Q: The target is a bacterial four-helix bundle protein: MISYQINKSATSQAGNYRAACRTRSGAEFISKISIVVEEADETCFWLEMLFEAQLIDVETFQKLFKESEELLSIFSTARKNAKLNK

The starting antibody Fv, numbered sequentially along each chain, is: VH: EVQLVQSGAEVKKPGESLKISCRGSGYIIFSYWMGWVRQMPGKGLEWMGIIKPDDSDIRYSPSFQGQVTISADKSINTAYLQWSSLKASDTAMYYCARAKYSYVYDNLYLDYWGQGTLVTVSS VL: DIQMTQSPSSLSASVGDRVTITCRASQSVDLYLNWYQQKPGKTPKLLIYADDKLQSGVPSRFSGSGSGTDFTLTISSLQPEDFATYYCQQFDDDFILSFGQGTKVEIK

Predicted starting complex, target first:
Amino acid sequence: MISYQINKSATSQAGNYRAACRTRSGAEFISKISIVVEEADETCFWLEMLFEAQLIDVETFQKLFKESEELLSIFSTARKNAKLNK
Amino acid sequence: EVQLVQSGAEVKKPGESLKISCRGSGYIIFSYWMGWVRQMPGKGLEWMGIIKPDDSDIRYSPSFQGQVTISADKSINTAYLQWSSLKASDTAMYYCARAKYSYVYDNLYLDYWGQGTLVTVSS
Amino acid sequence: DIQMTQSPSSLSASVGDRVTITCRASQSVDLYLNWYQQKPGKTPKLLIYADDKLQSGVPSRFSGSGSGTDFTLTISSLQPEDFATYYCQQFDDDFILSFGQGTKVEIK
């Protein structure tokens, strides 16, 4: 169940990223990608809370958190690059 | 309860080596960096570098690159700051601090600090 | 490298005064600042992160604002425990931190 929820969240984030890439302006892209970054950050937060509540073990947390943080880093970099280009 | 406990004060002579430590507890180590900050007597704060103990990613301030070695032992959530040959100008208070990176803001800040380690180097 | 210049370097104020400390970055945009307090002989502590977010346990008389290159820390009504040195700190995309030189707030 937890793995399914994370996979569903990752799929939603990828879809939202593709929608951001179809925007017509740099400002619109930045606005939409910022929503994706916030969604990805919330996923990382929920993983930490699940681990602190002892609902997932350290191996499961480490795997899922690294994958989620990698996605978060990608989205954040895309936004940063878009801000540099306007 | 987040705590950062540093090793005790040191009195050294120029040319001696030194390794000081900072042990963190009360938090999930995978999510955080550990930073080192120097404060010379009567001066401000100077960032020296940070390490992410989970994957050994180390970033040095350009001013301290090659002057010190930062390392960590993630099994005991401990970061280290090391000199191979101390100088009198290394006399300072050395703080460790836990660092949080926020992808939302593209920002890194030092949210909890150790008590400091006073290092005195005199001939 | 982004240089952070604080002003003033020191100030004298009375309990109850409104105090404003300014931090200026050498380069503009999308820069978020963090603010720290260090009381004499004590360990620094985080007050504000990401320009205007209060750290847990920090009194609401502290606030931050700013944009571009100019950022401020405001204490709306100075209290006796607020006499300290305040530092701003930036983080850039080269993974470099830098602190301002500090602003010492003293009793008048």

A: All structures and binding effects here are computed, not measured.

Q: The first design has VH Ile28→Tyr and Asp106→Glu. Ile28, in CDR-H1, rests on target Phe51, Glu52 and Phe61. Asp106, in CDR-H3, contacts target Ser76 and Lys80 and pairs with Arg79. Does it gain or lose affinity?

A: It gains predicted affinity and becomes the parent sequence. Tyr28 keeps both phenylalanine contacts, while Glu106 forms salt bridges with target Arg79 and Lys83. Aromatic packing and a longer acidic reach may both contribute.

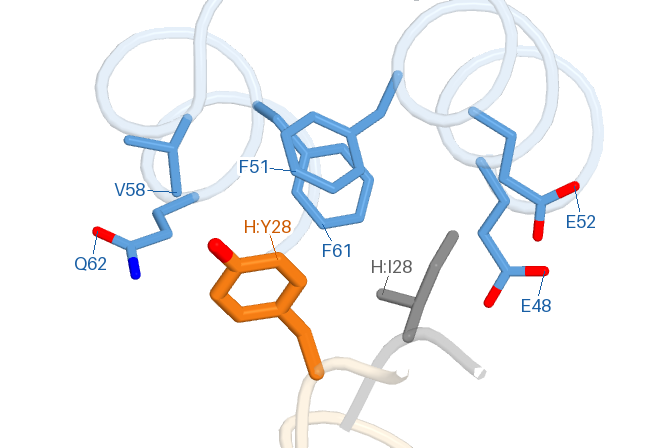
VH Ile28→Tyr near target Phe51 and Phe61, with the old side chain gray, the new orange and target residues blue. Dashes in these pictures mark polar contacts in a single prediction; a bond that most other predictions lack is treated as absent in the text.

Q: VH Tyr32 grazes target Glu48, and VH Glu106 holds those salt bridges. Do Tyr32→Phe and Glu106→Asp make association less stable?

A: Yes, in the prediction. Phe32 finds no steady contact, and Asp106 only brushes target Arg79 and Lys80. The shorter acid probably reaches the basic patch less well.

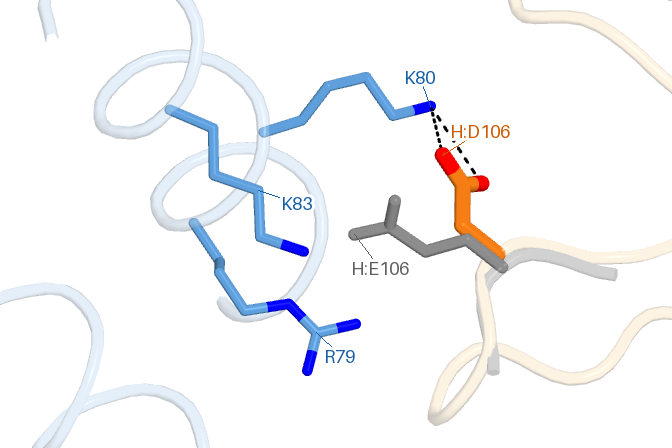
VH Glu106→Asp near target Arg79, Lys80 and Lys83.

Q: VH Ser31 touches target Phe65. VH Val104 lies against target Glu38 and Asp41, its backbone hydrogen-bonded to Arg79. Are Ser31→Arg and Val104→Thr harmful or helpful?

A: Harmful, the model suggests. Arg31 adds salt bridges to target Asp41 and Glu48, and Thr104 hydrogen-bonds to Asp41. These bonds may not repay the cost of stripping water from polar groups.

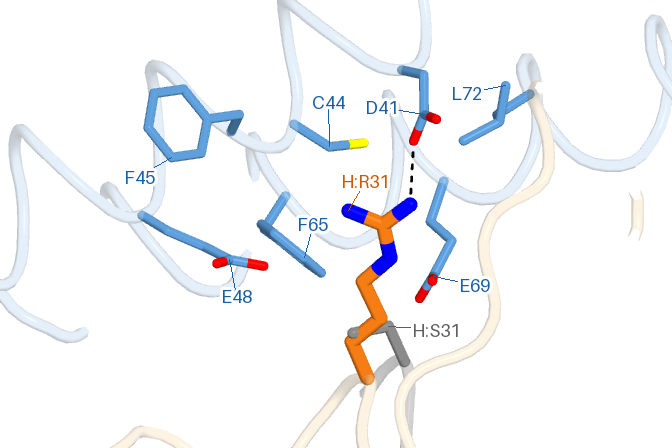
VH Ser31→Arg near target Asp41, Glu48 and Phe65.

Q: VH Tyr103 lies along target Glu69, Leu72, Ser73 and Ser76, with a backbone bond to Arg79. Does affinity rise or fall with VH Tyr103→Arg, Tyr28→Asp and Val104→Leu?

A: Predicted affinity falls. Arg103 loses target Glu69, and Asp28 leaves Phe51, though it hydrogen-bonds to Gln62. Leu104 keeps valine's contacts. Removing two aromatic rings plausibly weakens packing.

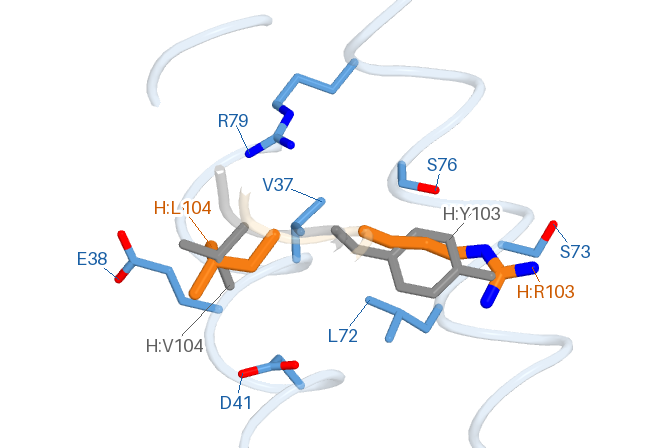
VH Tyr103→Arg and Val104→Leu near target Asp41, Leu72 and Arg79.

Q: VH Phe30 sits against target Gln62 and Phe65. Does VH Phe30→Tyr, with Tyr28→Asp and Tyr103→His, destabilize association?

A: Yes, the modelled association is less stable. Tyr30 loses target Phe65, Asp28 loses Phe51 and Phe61, and His103 gains a hydrogen bond to Ser76 but loses Glu69. Reduced coverage of the target's phenylalanines is a likely cost.

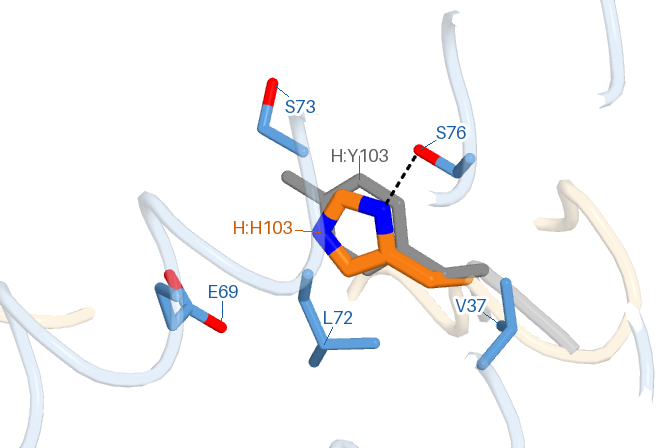
VH Tyr103→His near target Glu69, Leu72 and Ser76.

Q: Is it harmful or helpful to combine VH Phe30→Tyr and Ser31→Tyr, both beside target Phe65, with VH Tyr103→Phe?

A: Harmful, by prediction. Tyr31 reaches target Phe61, Phe65 and the Gln62 backbone, but Tyr30 hardly touches Gln62. Phe103 loses Glu69, as arginine and histidine do, hinting that the tyrosine hydroxyl matters.

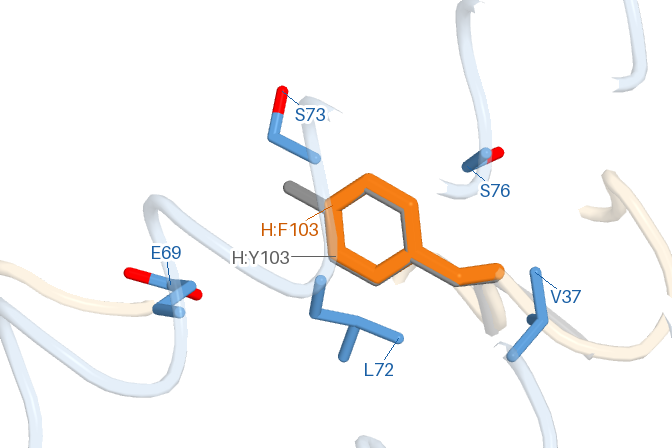
VH Tyr103→Phe near target Glu69, Leu72 and Ser73.

Q: VH Ile58, in CDR-H2, makes no steady contact. What happens to affinity with VH Ile58→Thr and Phe30→Ile?

A: Neither gain nor loss is predicted, so the parent sequence stays. Ile30 meets target Phe61, Phe65 and Lys66, while Thr58 remains out of contact. Position 30 apparently needs no ring.

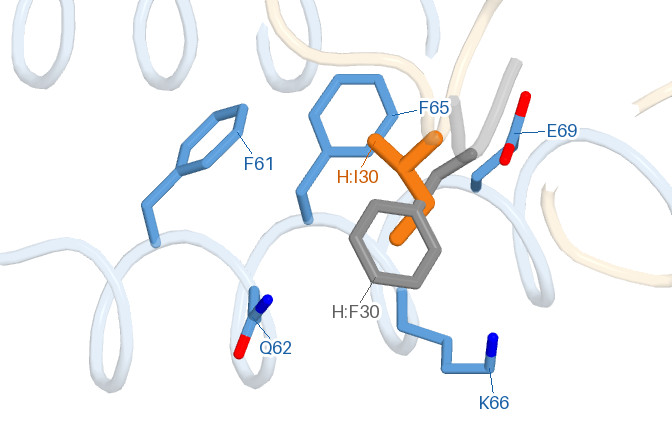
VH Phe30→Ile near target Phe61, Phe65 and Lys66.

Q: Does pairing VH Phe30→Ile with Tyr28→Phe, on target Phe51 and Phe61, make association less stable?

A: No, computed stability is about the same, and neither is kept. Phe28 retains both contacts and adds target Val58 and Gln62, while Ile30 touches Gln62, Phe65 and Lys66. At 28, the ring seems more important than the hydroxyl.

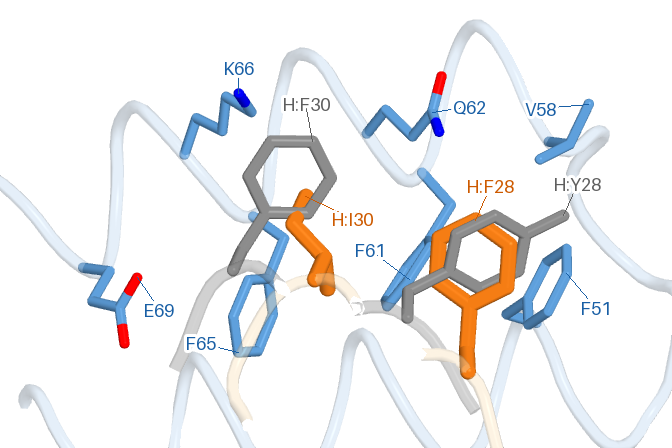
VH Tyr28→Phe and Phe30→Ile near target Phe51, Phe61 and Phe65.

Q: At the same positions, are VH Tyr28→Ile and Phe30→Arg harmful or helpful?

A: Harmful, the prediction says. Ile28 still touches target Phe51 and Phe61, but Arg30 abandons Gln62 and Phe65 and merely skims Lys66 and Glu69. Arginine may shed packing without gaining a firm charge partner.

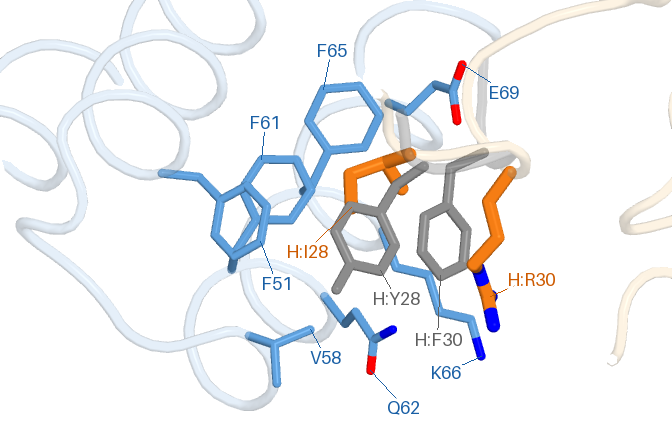
VH Tyr28→Ile and Phe30→Arg near target Phe51, Phe61 and Phe65.

Q: VH Lys100 has no steady target contact. Does VH Lys100→Tyr with Phe30→Arg gain or lose affinity?

A: It loses predicted affinity. Tyr100 only grazes target Asp41, and Arg30 only grazes Gln62. Again, nothing seems to make up for the lost Phe65 contact.

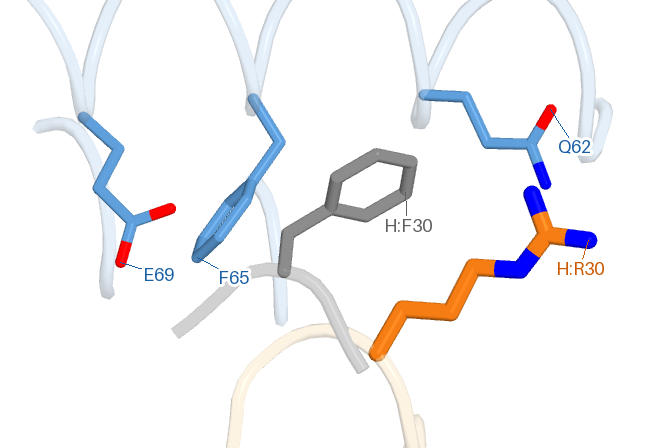
VH Phe30→Arg near target Gln62, Phe65 and Glu69.

Q: Do VH Tyr28→Thr, at the target's phenylalanine pair, and VH Val104→Glu, beside target Glu38 and Asp41, destabilize association?

A: Yes, greatly, in the model. No reliable bound arrangement emerges, so new contacts are unknown. Glu104 could be repelled by the neighboring acids, and threonine offers much less packing surface than tyrosine.

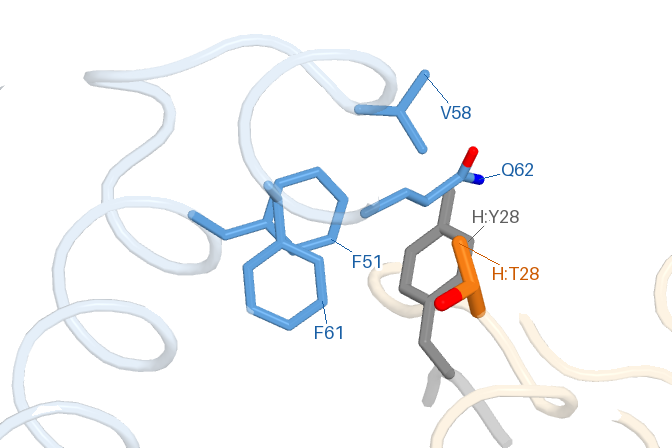
VH Tyr28→Thr near target Phe51, Val58 and Phe61.

Q: VL Asp93 touches target Lys80, while VH Val104 and Glu106 both bond to target Arg79. Are VL Asp93→Lys, VH Val104→Ser and VH Glu106→Val harmful or helpful?

A: Very harmful, as computed, and the binder cannot be placed with confidence. Removing two acids and adding a lysine probably clashes with the target's basic patch.

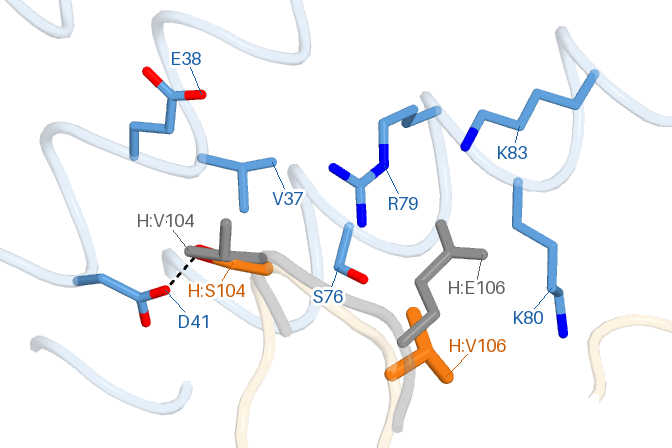
VH Val104→Ser and Glu106→Val near target Asp41, Arg79 and Lys83.

Q: How does affinity respond to VH Phe30→Trp, by target Gln62 and Phe65, with VH Tyr103→Val, along the helix bearing target Leu72?

A: Predicted affinity drops sharply, leaving no trustworthy pose. Valine may be too short to cover tyrosine's site, and tryptophan may crowd position 30.

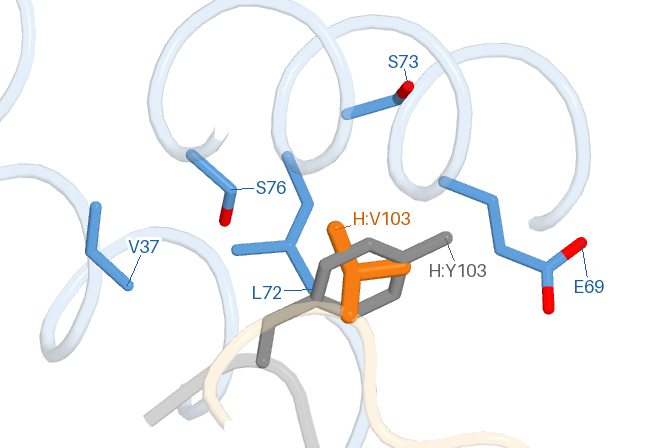
VH Tyr103→Val near target Glu69, Leu72 and Ser76.

Q: VH Phe30 contacts target Gln62 and Phe65, VH Tyr32 grazes target Glu48, and VL Tyr32 has no steady partner. Do VH Phe30→Gly, VH Tyr32→Phe and VL Tyr32→Glu make association less stable?

A: No, it is predicted to become more stable, and this is the new parent sequence. Gly30 and VL Glu32 make no steady contact, but VH Phe32 now packs against target Glu48, Phe61 and Phe65. VH Asp54 and Tyr103 gain hydrogen bonds to target Gln62 and Glu69, respectively. Since Phe32 found no partner while Phe30 was present, glycine may let the loop settle differently, though no substitution is isolated.

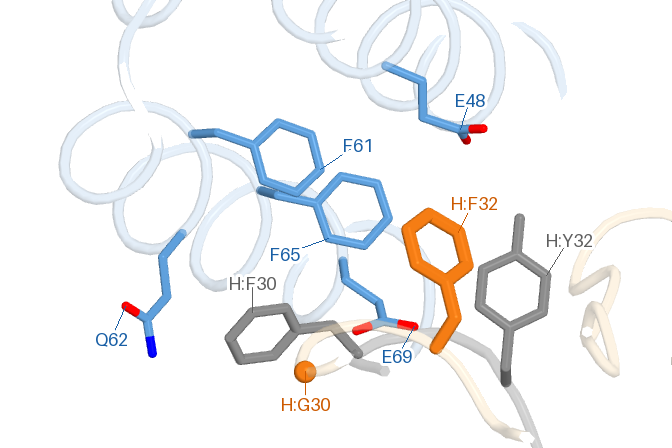
VH Tyr32→Phe and Phe30→Gly near target Glu48, Phe61 and Phe65.

Q: VH Tyr27 brushes target Phe51, and VH Ser102 has no steady contact. Are Tyr27→Val and Ser102→Asp harmful or helpful?

A: Helpful, by prediction, so both join the parent sequence. Val27 still only brushes Phe51, and VH Val2 gains contact with target Glu52. Asp102 sits near target Asp41, a like charge, so the contacts do not readily explain the gain.

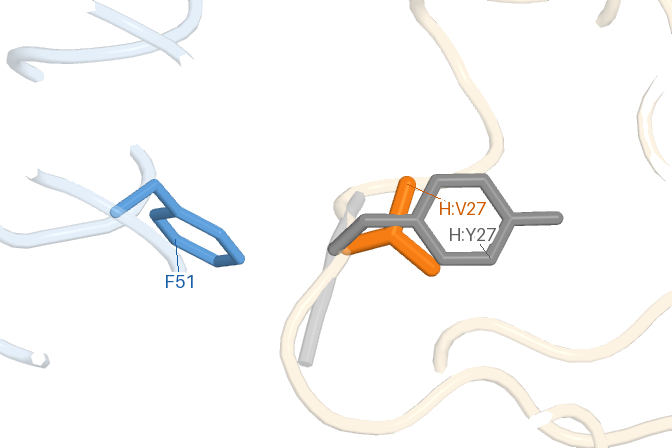
VH Tyr27→Val near target Phe51.

Q: VH Val104 now rests on target Asp41, still bonded to Arg79, and VL Asp93 grazes target Lys80. Do VH Val104→Thr and VL Asp93→Ser raise or lower affinity?

A: They lower predicted affinity. Thr104 hydrogen-bonds to Asp41, but Ser93 loses contact and VH Tyr103 lets go of target Ser76. The added polar bond may shift CDR-H3 at its neighbor's expense.

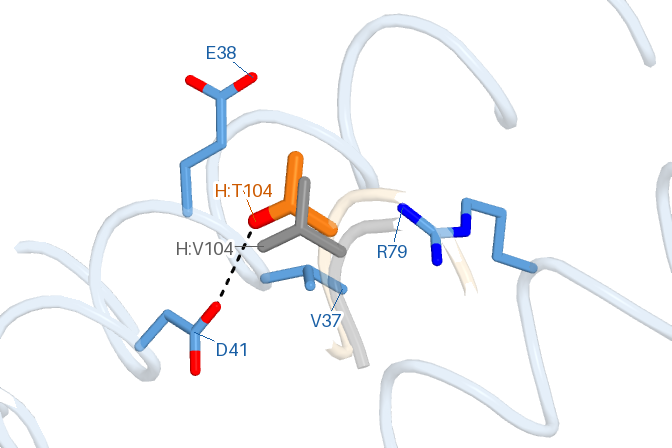
VH Val104→Thr near target Glu38, Asp41 and Arg79.

Q: VH Tyr28 now covers target Phe51, Val58 and Phe61 and hydrogen-bonds to Gln62. VH Arg98 forms a salt bridge with target Glu48. Do Tyr28→Ile and Arg98→Leu destabilize association?

A: Yes, the modelled association is far less stable, with no dependable pose. Isoleucine at 28 permits a pose in earlier designs, so losing Arg98's charge is the stronger suspect, although both may contribute.

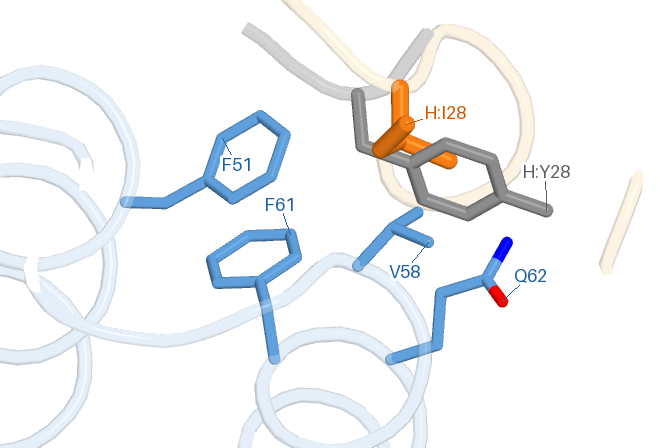
VH Tyr28→Ile near target Phe51, Phe61 and Gln62.

Q: Which design is best overall?

A: The one carrying VH Tyr27→Val, Ile28→Tyr, Phe30→Gly, Tyr32→Phe, Ser102→Asp and Asp106→Glu, plus VL Tyr32→Glu. It is predicted to bind far better than the start, with a confidently modelled interface: VH: EVQLVQSGAEVKKPGESLKISCRGSGVYIGSFWMGWVRQMPGKGLEWMGIIKPDDSDIRYSPSFQGQVTISADKSINTAYLQWSSLKASDTAMYYCARAKYDYVYENLYLDYWGQGTLVTVSS VL: DIQMTQSPSSLSASVGDRVTITCRASQSVDLELNWYQQKPGKTPKLLIYADDKLQSGVPSRFSGSGSGTDFTLTISSLQPEDFATYYCQQFDDDFILSFGQGTKVEIK

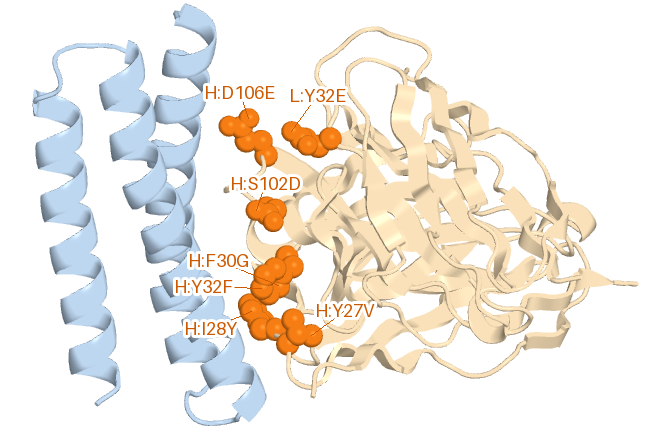
The final complex, with the target pale blue, the binder pale orange and side chains that differ from the start as orange spheres.

Q: What does this target want from a binder?

A: The predictions favor aromatic rings over the target's Phe51, Phe61 and Phe65: tyrosine or phenylalanine at VH 28, and phenylalanine at VH 32 when accompanied by Gly30. In CDR-H3, they favor Tyr103 along target Glu69 to Ser76 and a compact, nonpolar Val104, both bonding to target Arg79 through their backbones.

They also favor matched charges around this packing: VH Glu106 for target Arg79, VH Arg98 and Lys100 for target Glu48, and VH Lys52 for target Glu69.

They disfavor small polar residues at VH 28, arginine, tyrosine or tryptophan at VH 30, every replacement tried at VH 103 and 104, and removing acids near the target's basic patch. Because the substitutions come in groups, these preferences are inferences, and an extra hydrogen bond or salt bridge is no guarantee of better predicted binding.